# A minibinder against a Burkholderia glumae tail fiber assembly protein

The starting design has 78 residues and four helices, and lies across the target, a tail fiber assembly protein from Burkholderia glumae.

Target: MSVIYAAFDTQRHICAFGDDQSMPEALPFIKISEDEQAWLLEGAANGKVMAVDDKERPILLDPAPPSPDQIRARNTAYRDWLLERASVALTPLQTAMLLGNATEAEKALARQWIVYARALKKVDLGVALPDWPAAPAIAGSN

Starting binder: MIERLLKLPDENFSAPEKELLEAIAEYREQIKKNPDDDPIREALREALRKRFERMAPFFSPYRQAFLQGLVFLFRRET

Here is the predicted structure of the unmutated complex.
Amino acid sequence: MSVIYAAFDTQRHICAFGDDQSMPEALPFIKISEDEQAWLLEGAANGKVMAVDDKERPILLDPAPPSPDQIRARNTAYRDWLLERASVALTPLQTAMLLGNATEAEKALARQWIVYARALKKVDLGVALPDWPAAPAIAGSN
Amino acid sequence: MIERLLKLPDENFSAPEKELLEAIAEYREQIKKNPDDDPIREALREALRKRFERMAPFFSPYRQAFLQGLVFLFRRET
């Protein structure tokens, strides 16, 4: 294939890859080969930071540990997103229960979502890898 | 290349990061089941792009770049 671009930020960390069809927006970039991209991505999968040195060459760096505030903020955003998904799933079930139309399966599913939402609110948001509860299995799809 | 890269992440990846990796693997399997269906391939490319954008705020910054790279490769290799 053709040329690959690696866009980098003000800390010179690579933040996006592109090509002629999908150029990174308004960021500085370097041209790299497919072999260089593979090397970078393998390093990143193993915990390295992909970056660009002052001679415009791709390099791999050791990461700085995330701050406690960064960990908590990221986990809070994810928990809130999961709670919103739970709320969306519960709405039609609660409507069916209110109208007296809910099947026993729908009532059971509603209870599972309520248990899940309660478990989410108890998750320790201060640890890097929280033990997230599993969502009910019937949520189809996306 | 992407097939090998998908085998590298381990328990150090967070739940939202693993969710995207699983989506990539699933969409690759769907394309393999429908190799000549260009509309489904393009729909899955777009679905993956949208899922990445929606989930990116939940990734660590260093993992966000890696995952964007996989989404980029998905488009080029499928």

Binder helices 1 and 4 flank the target helix carrying L41, E42 and A45, and helix 4 continues across the target's C15 to D19. Helices 2 and 3 and a nearby loop meet the target's Y78 and W81.

All structures and outcomes here are computed, not measured: each effect comes from comparing predicted interfaces. Every step edits the best design so far. Edited residues are the binder's, and the residues they touch are the target's.

## Helix 4 and its neighbours

F66 rests on the target's L41, A44 and A45, while G69 grazes F17 and L41. Are F66W and G69R predicted to strengthen the binder's hold?

Result: No, predicted binding gets much weaker. W66 keeps those partners and R69 forms a salt bridge with D19, but binder Q68 loses the target's A16 and F17. The added bulk may displace helix 4.

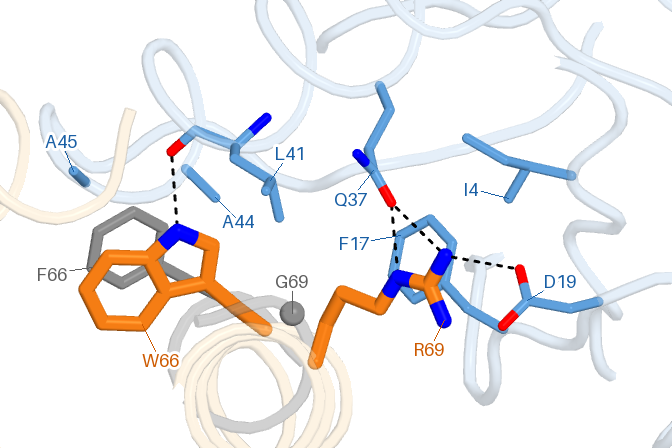
F66W and G69R beside the target's F17, D19 and L41, with old side chains gray, new ones orange and target residues blue. These views use one predicted model apiece and draw its polar contacts as dashes; the discussion ignores those that don't recur across predictions.

Loop residue N12 brushes L129, and Y62 lies against V49 and P63. True or false: N12G with Y62N would bind better in the model.

Result: False, the two would about tie. G12 has no steady partner, and N62 keeps V49 while hydrogen-bonding to the K48 backbone. The tyrosine ring seems dispensable.

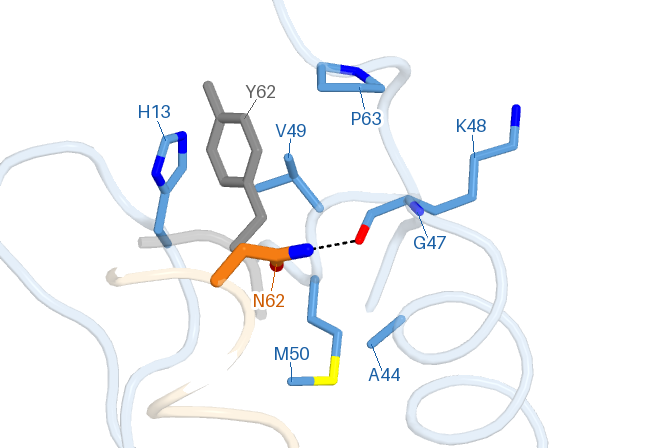
Y62N near the target's K48, V49 and P63.

R51 in helix 3 just reaches N142, and F66 covers L41, A44 and A45. Is R51E with F66I a predicted improvement or a regression?

Result: A large regression. E51 has no steady contact, and I66 retains only A44. Isoleucine probably covers this patch poorly, though the charge reversal may contribute.

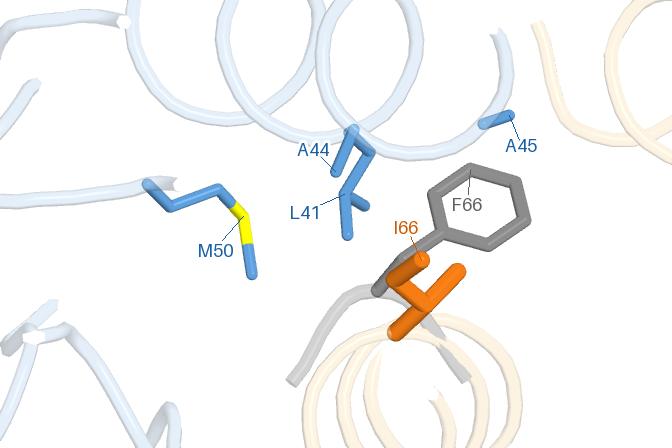
F66I facing the target's L41, A44 and A45.

## Around the target's W81 and V49

Loop residue F58 sits against A77, Y78 and W81, and G69 skims F17 and L41. Are F58L and G69N likely to strengthen modelled binding?

Result: No, they probably weaken it. L58 keeps its partners and N69 hydrogen-bonds to Q37, but helix 1 loses its packing on E42 and A45. Filling the space at 69 may shift the binder.

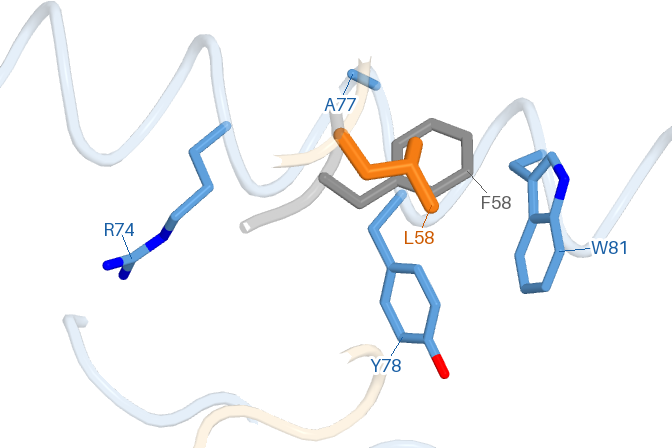
F58L among the target's A77, Y78 and W81.

E19 in helix 2 lightly touches Y78, W81 and R85, and Y62 meets V49 and P63. Are E19K and Y62P bad news for predicted binding?

Result: No, they are good news, and both are carried forward. K19 only brushes Y78, and P62 keeps V49. No new contact explains the gain, but proline may steady the start of helix 4.

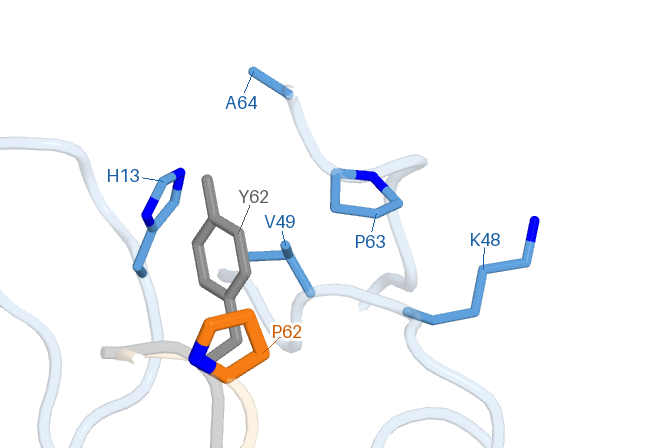
Y62P beside the target's V49 and P63.

M55 in helix 3 leans on W81, and loop residue F59 grazes R74. Do M55L and F59M improve this binder in the model?

Result: It appears not; little changes, and neither is kept. Both retain their partners, so leucine seems an adequate hydrophobic substitute at 55.

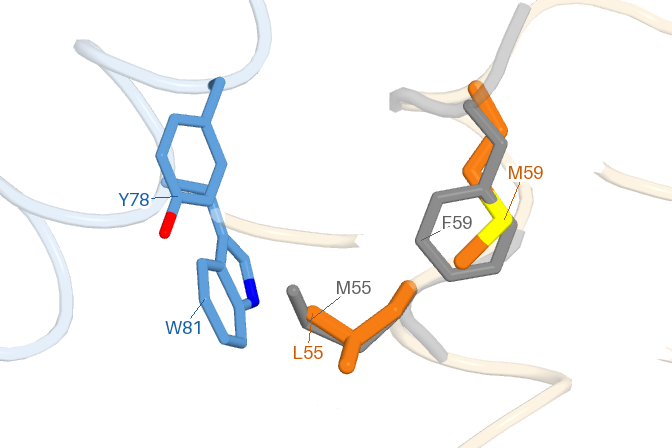
M55L and F59M near the target's Y78 and W81.

Loop residue S60 brushes R74, and A65 in helix 4 sits on C15. Are S60T and A65T expected to tighten the binder's hold?

Result: No, predicted binding falls sharply. T60 still brushes R74, while T65 adds I14 and M50. A branched side chain may crowd a space that suits alanine.

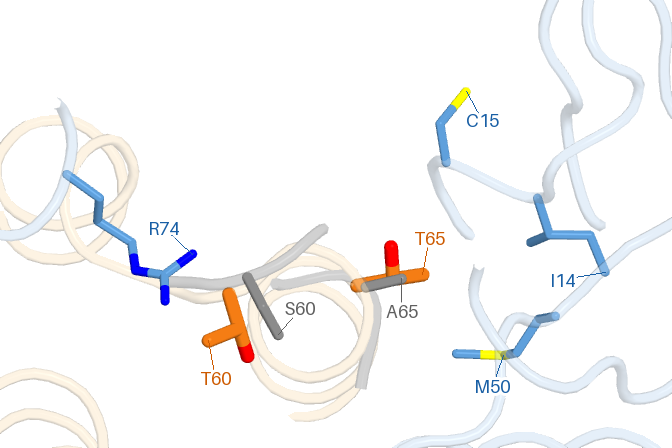
A65T and S60T with the target's I14, C15, M50 and R74.

## The target's L41 helix and strands

L5 in helix 1 rests against L41 and E42. Q68 lies on A16 and hydrogen-bonds to the F17 backbone. True or false: L5E with Q68S is predicted to outperform the best design so far.

Result: False, it would fall far short, and the model cannot place it reliably. Glutamate may be repelled by E42, and serine is probably too short for glutamine's hydrogen bond.

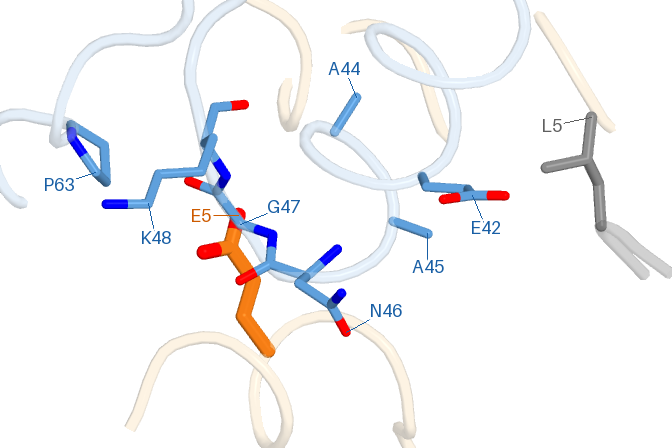
L5E, overlaid on the earlier design's pose, near the target's E42 and A45.

R54 in helix 3 lies against W81 in the current design, and Q68 bonds to the F17 backbone. For predicted binding, is R54V with Q68V an improvement or a regression?

Result: A large regression, again without a trustworthy placement. Valine's side chain cannot hydrogen-bond, so both Q68 variants point to that bond, although neither isolates it.

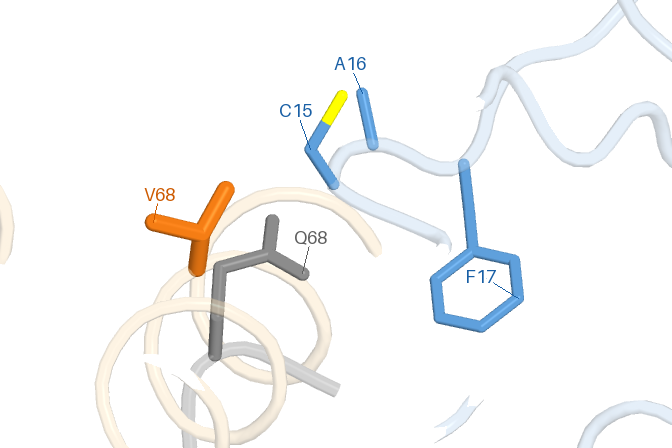
Q68V beside the target's C15, A16 and F17.

Y27 in helix 2 has no steady target partner, and P62 touches V49. Are Y27Q and P62A likely to strengthen computed binding?

Result: No, they probably weaken it. Neither new residue holds the target, and binder L5 loses L41. Losing V49 may matter, or Y27 may support the fold.

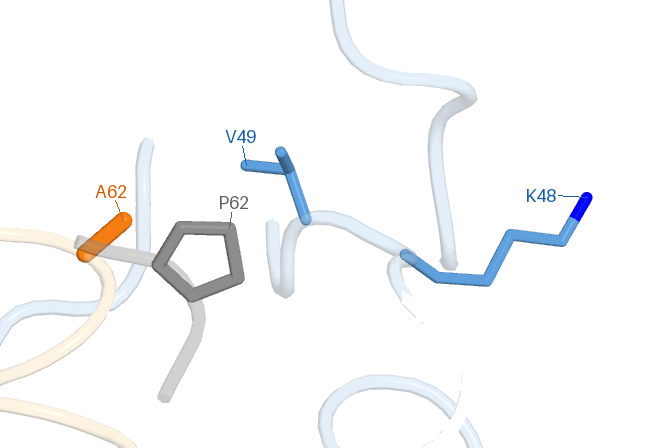
P62A near the target's K48 and V49.

Loop residue S14 grazes L129, and R63 in helix 4 grazes A44. Would S14K and R63W be bad news for modelled binding?

Result: Yes, very bad news, and the binder's position becomes uncertain. Such light original contacts explain little, but the larger side chains may not fit.

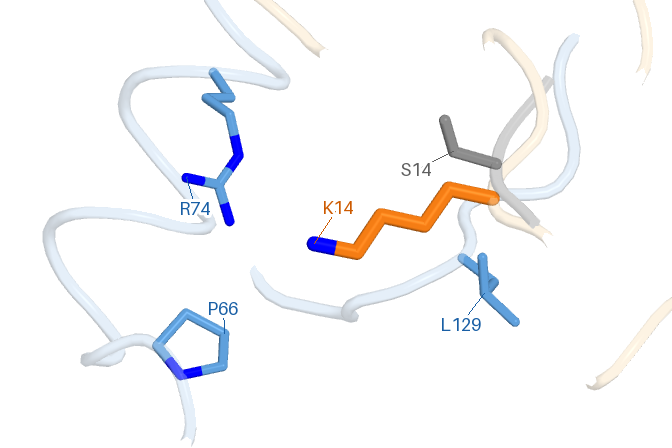
S14K, overlaid on the earlier design's pose, near the target's P66, R74 and L129.

## The hydrophobic patches and their rim

F58 contacts A77, Y78 and W81, and F66 contacts L41, A44 and A45. Is the binder predicted to improve with F58Y and F66H?

Result: It appears not; binding worsens in the model. Y58 trades A77 and Y78 for D80, while H66 keeps its partners and bonds to the L41 backbone. More polar rings may suit these greasy surfaces less well.

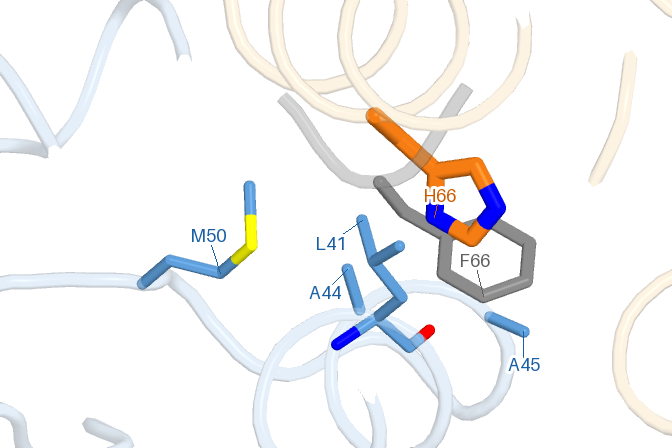
F66H against the target's L41, A44 and A45.

Along helix 4, L73 now only skims Q37 and L41, and R75 skims S22. Do L73K and R75Q strengthen the predicted hold?

Result: No, it stays roughly where it was, and neither is kept. K73 skims the same residues and Q75 lets go of S22, suggesting a tolerant edge.

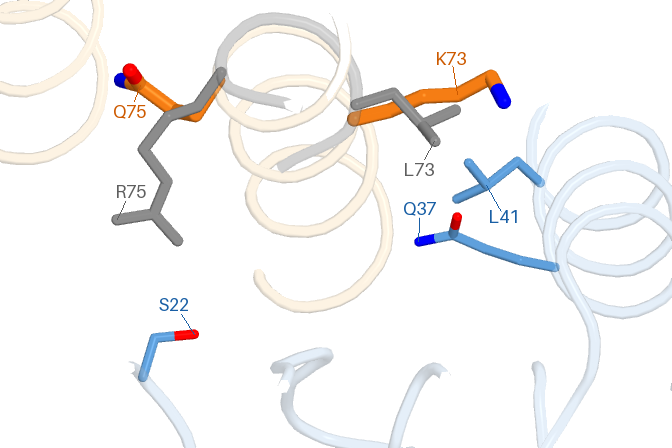
L73K and R75Q near the target's S22, Q37 and L41.

A65 sits on C15, and G69 lies just off F17 and L41. True or false: A65L with G69A would beat the best design so far in predicted binding.

Result: False, it would do far worse. L65 adds I14 and M50, and A69 presses on F17 and L41, but binder Q68 loses A16 and helix 1 loses contacts. Extra bulk again seems to disturb the fit.

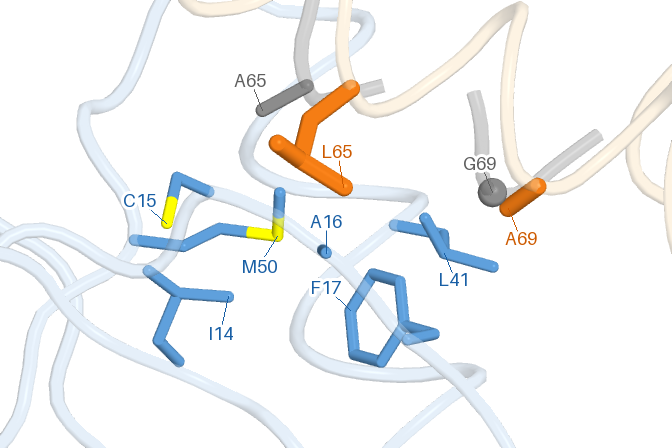
A65L and G69A facing the target's C15, F17, L41 and M50.

R51 brushes N142, and R54 rests on W81. Is R51A with R54F a modelled improvement or a regression?

Result: A regression. A51 has no steady partner, and F54 keeps W81. The contacts hardly explain this, though arginine's positive charge may suit the tryptophan ring.

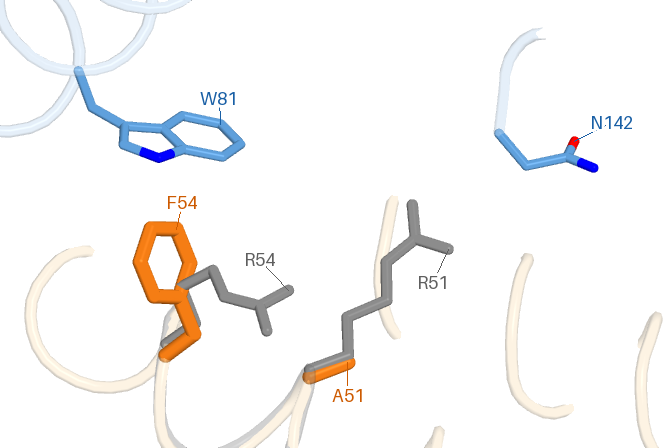
R54F and R51A with the target's W81 and N142.

P62 lies on V49, and R63 lightly meets A44. Are P62N and R63W likely to strengthen predicted binding?

Result: No, they probably weaken it greatly. N62 only grazes K48, V49 and M50, W63 finds no steady partner, and binder R76 loses its D19 salt bridge. Since N62 was tolerated earlier, suspicion falls mainly on W63.

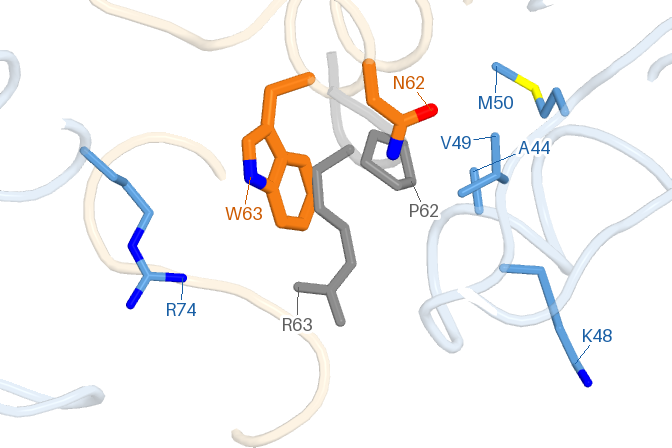
P62N and R63W near the target's A44, K48 and V49.

I2 in helix 1 has no steady target contact, and F59 grazes R74. Are I2L and F59M bad news for computed binding?

Result: No, they are good news, and both are kept. Their own contacts are unchanged, but binder M55 gains Y78, perhaps through repacking. F59M brought no gain alongside M55L, so the credit stays with the pair.

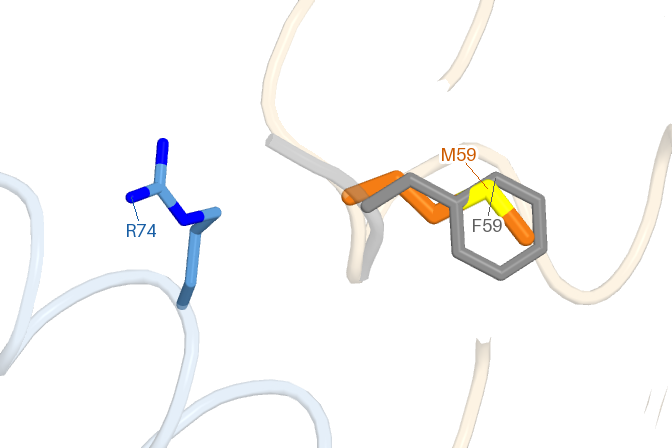
F59M beside the target's R74.

## What the target wants

The best design overall carries I2L, E19K, F59M and Y62P. It is predicted to bind better than the start, with a confidently modelled interface.

Final binder: MLERLLKLPDENFSAPEKKLLEAIAEYREQIKKNPDDDPIREALREALRKRFERMAPFMSPPRQAFLQGLVFLFRRET

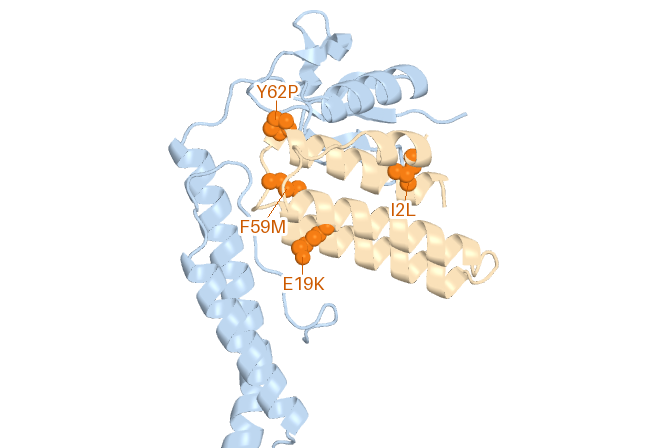
The final complex, with the target pale blue, the binder pale orange and side chains changed from the start as orange spheres.

Because the edits came in pairs, lessons about single positions are inferences. The predictions favor phenylalanine at binder 66 over the target's L41, A44 and A45, with leucines at 5 and 8 alongside. Around the target's W81 they favor phenylalanine at 58, a hydrophobic residue at 55 and arginine at 54. Helix 4 does best with proline at 62, small residues at 65 and 69, and glutamine at 68 to reach the target's F17 backbone. The untested binder residues F72, R4 and R76 complete the interface: F72 packs near the target's F17, and the arginines pair with its E42, D19 and E34.

The predictions argue against added bulk at binder 65 and 69, tryptophan at 63, an acid at 5 and polar rings at 58 and 66. Here, new contacts often accompany weaker predicted binding when existing ones are lost.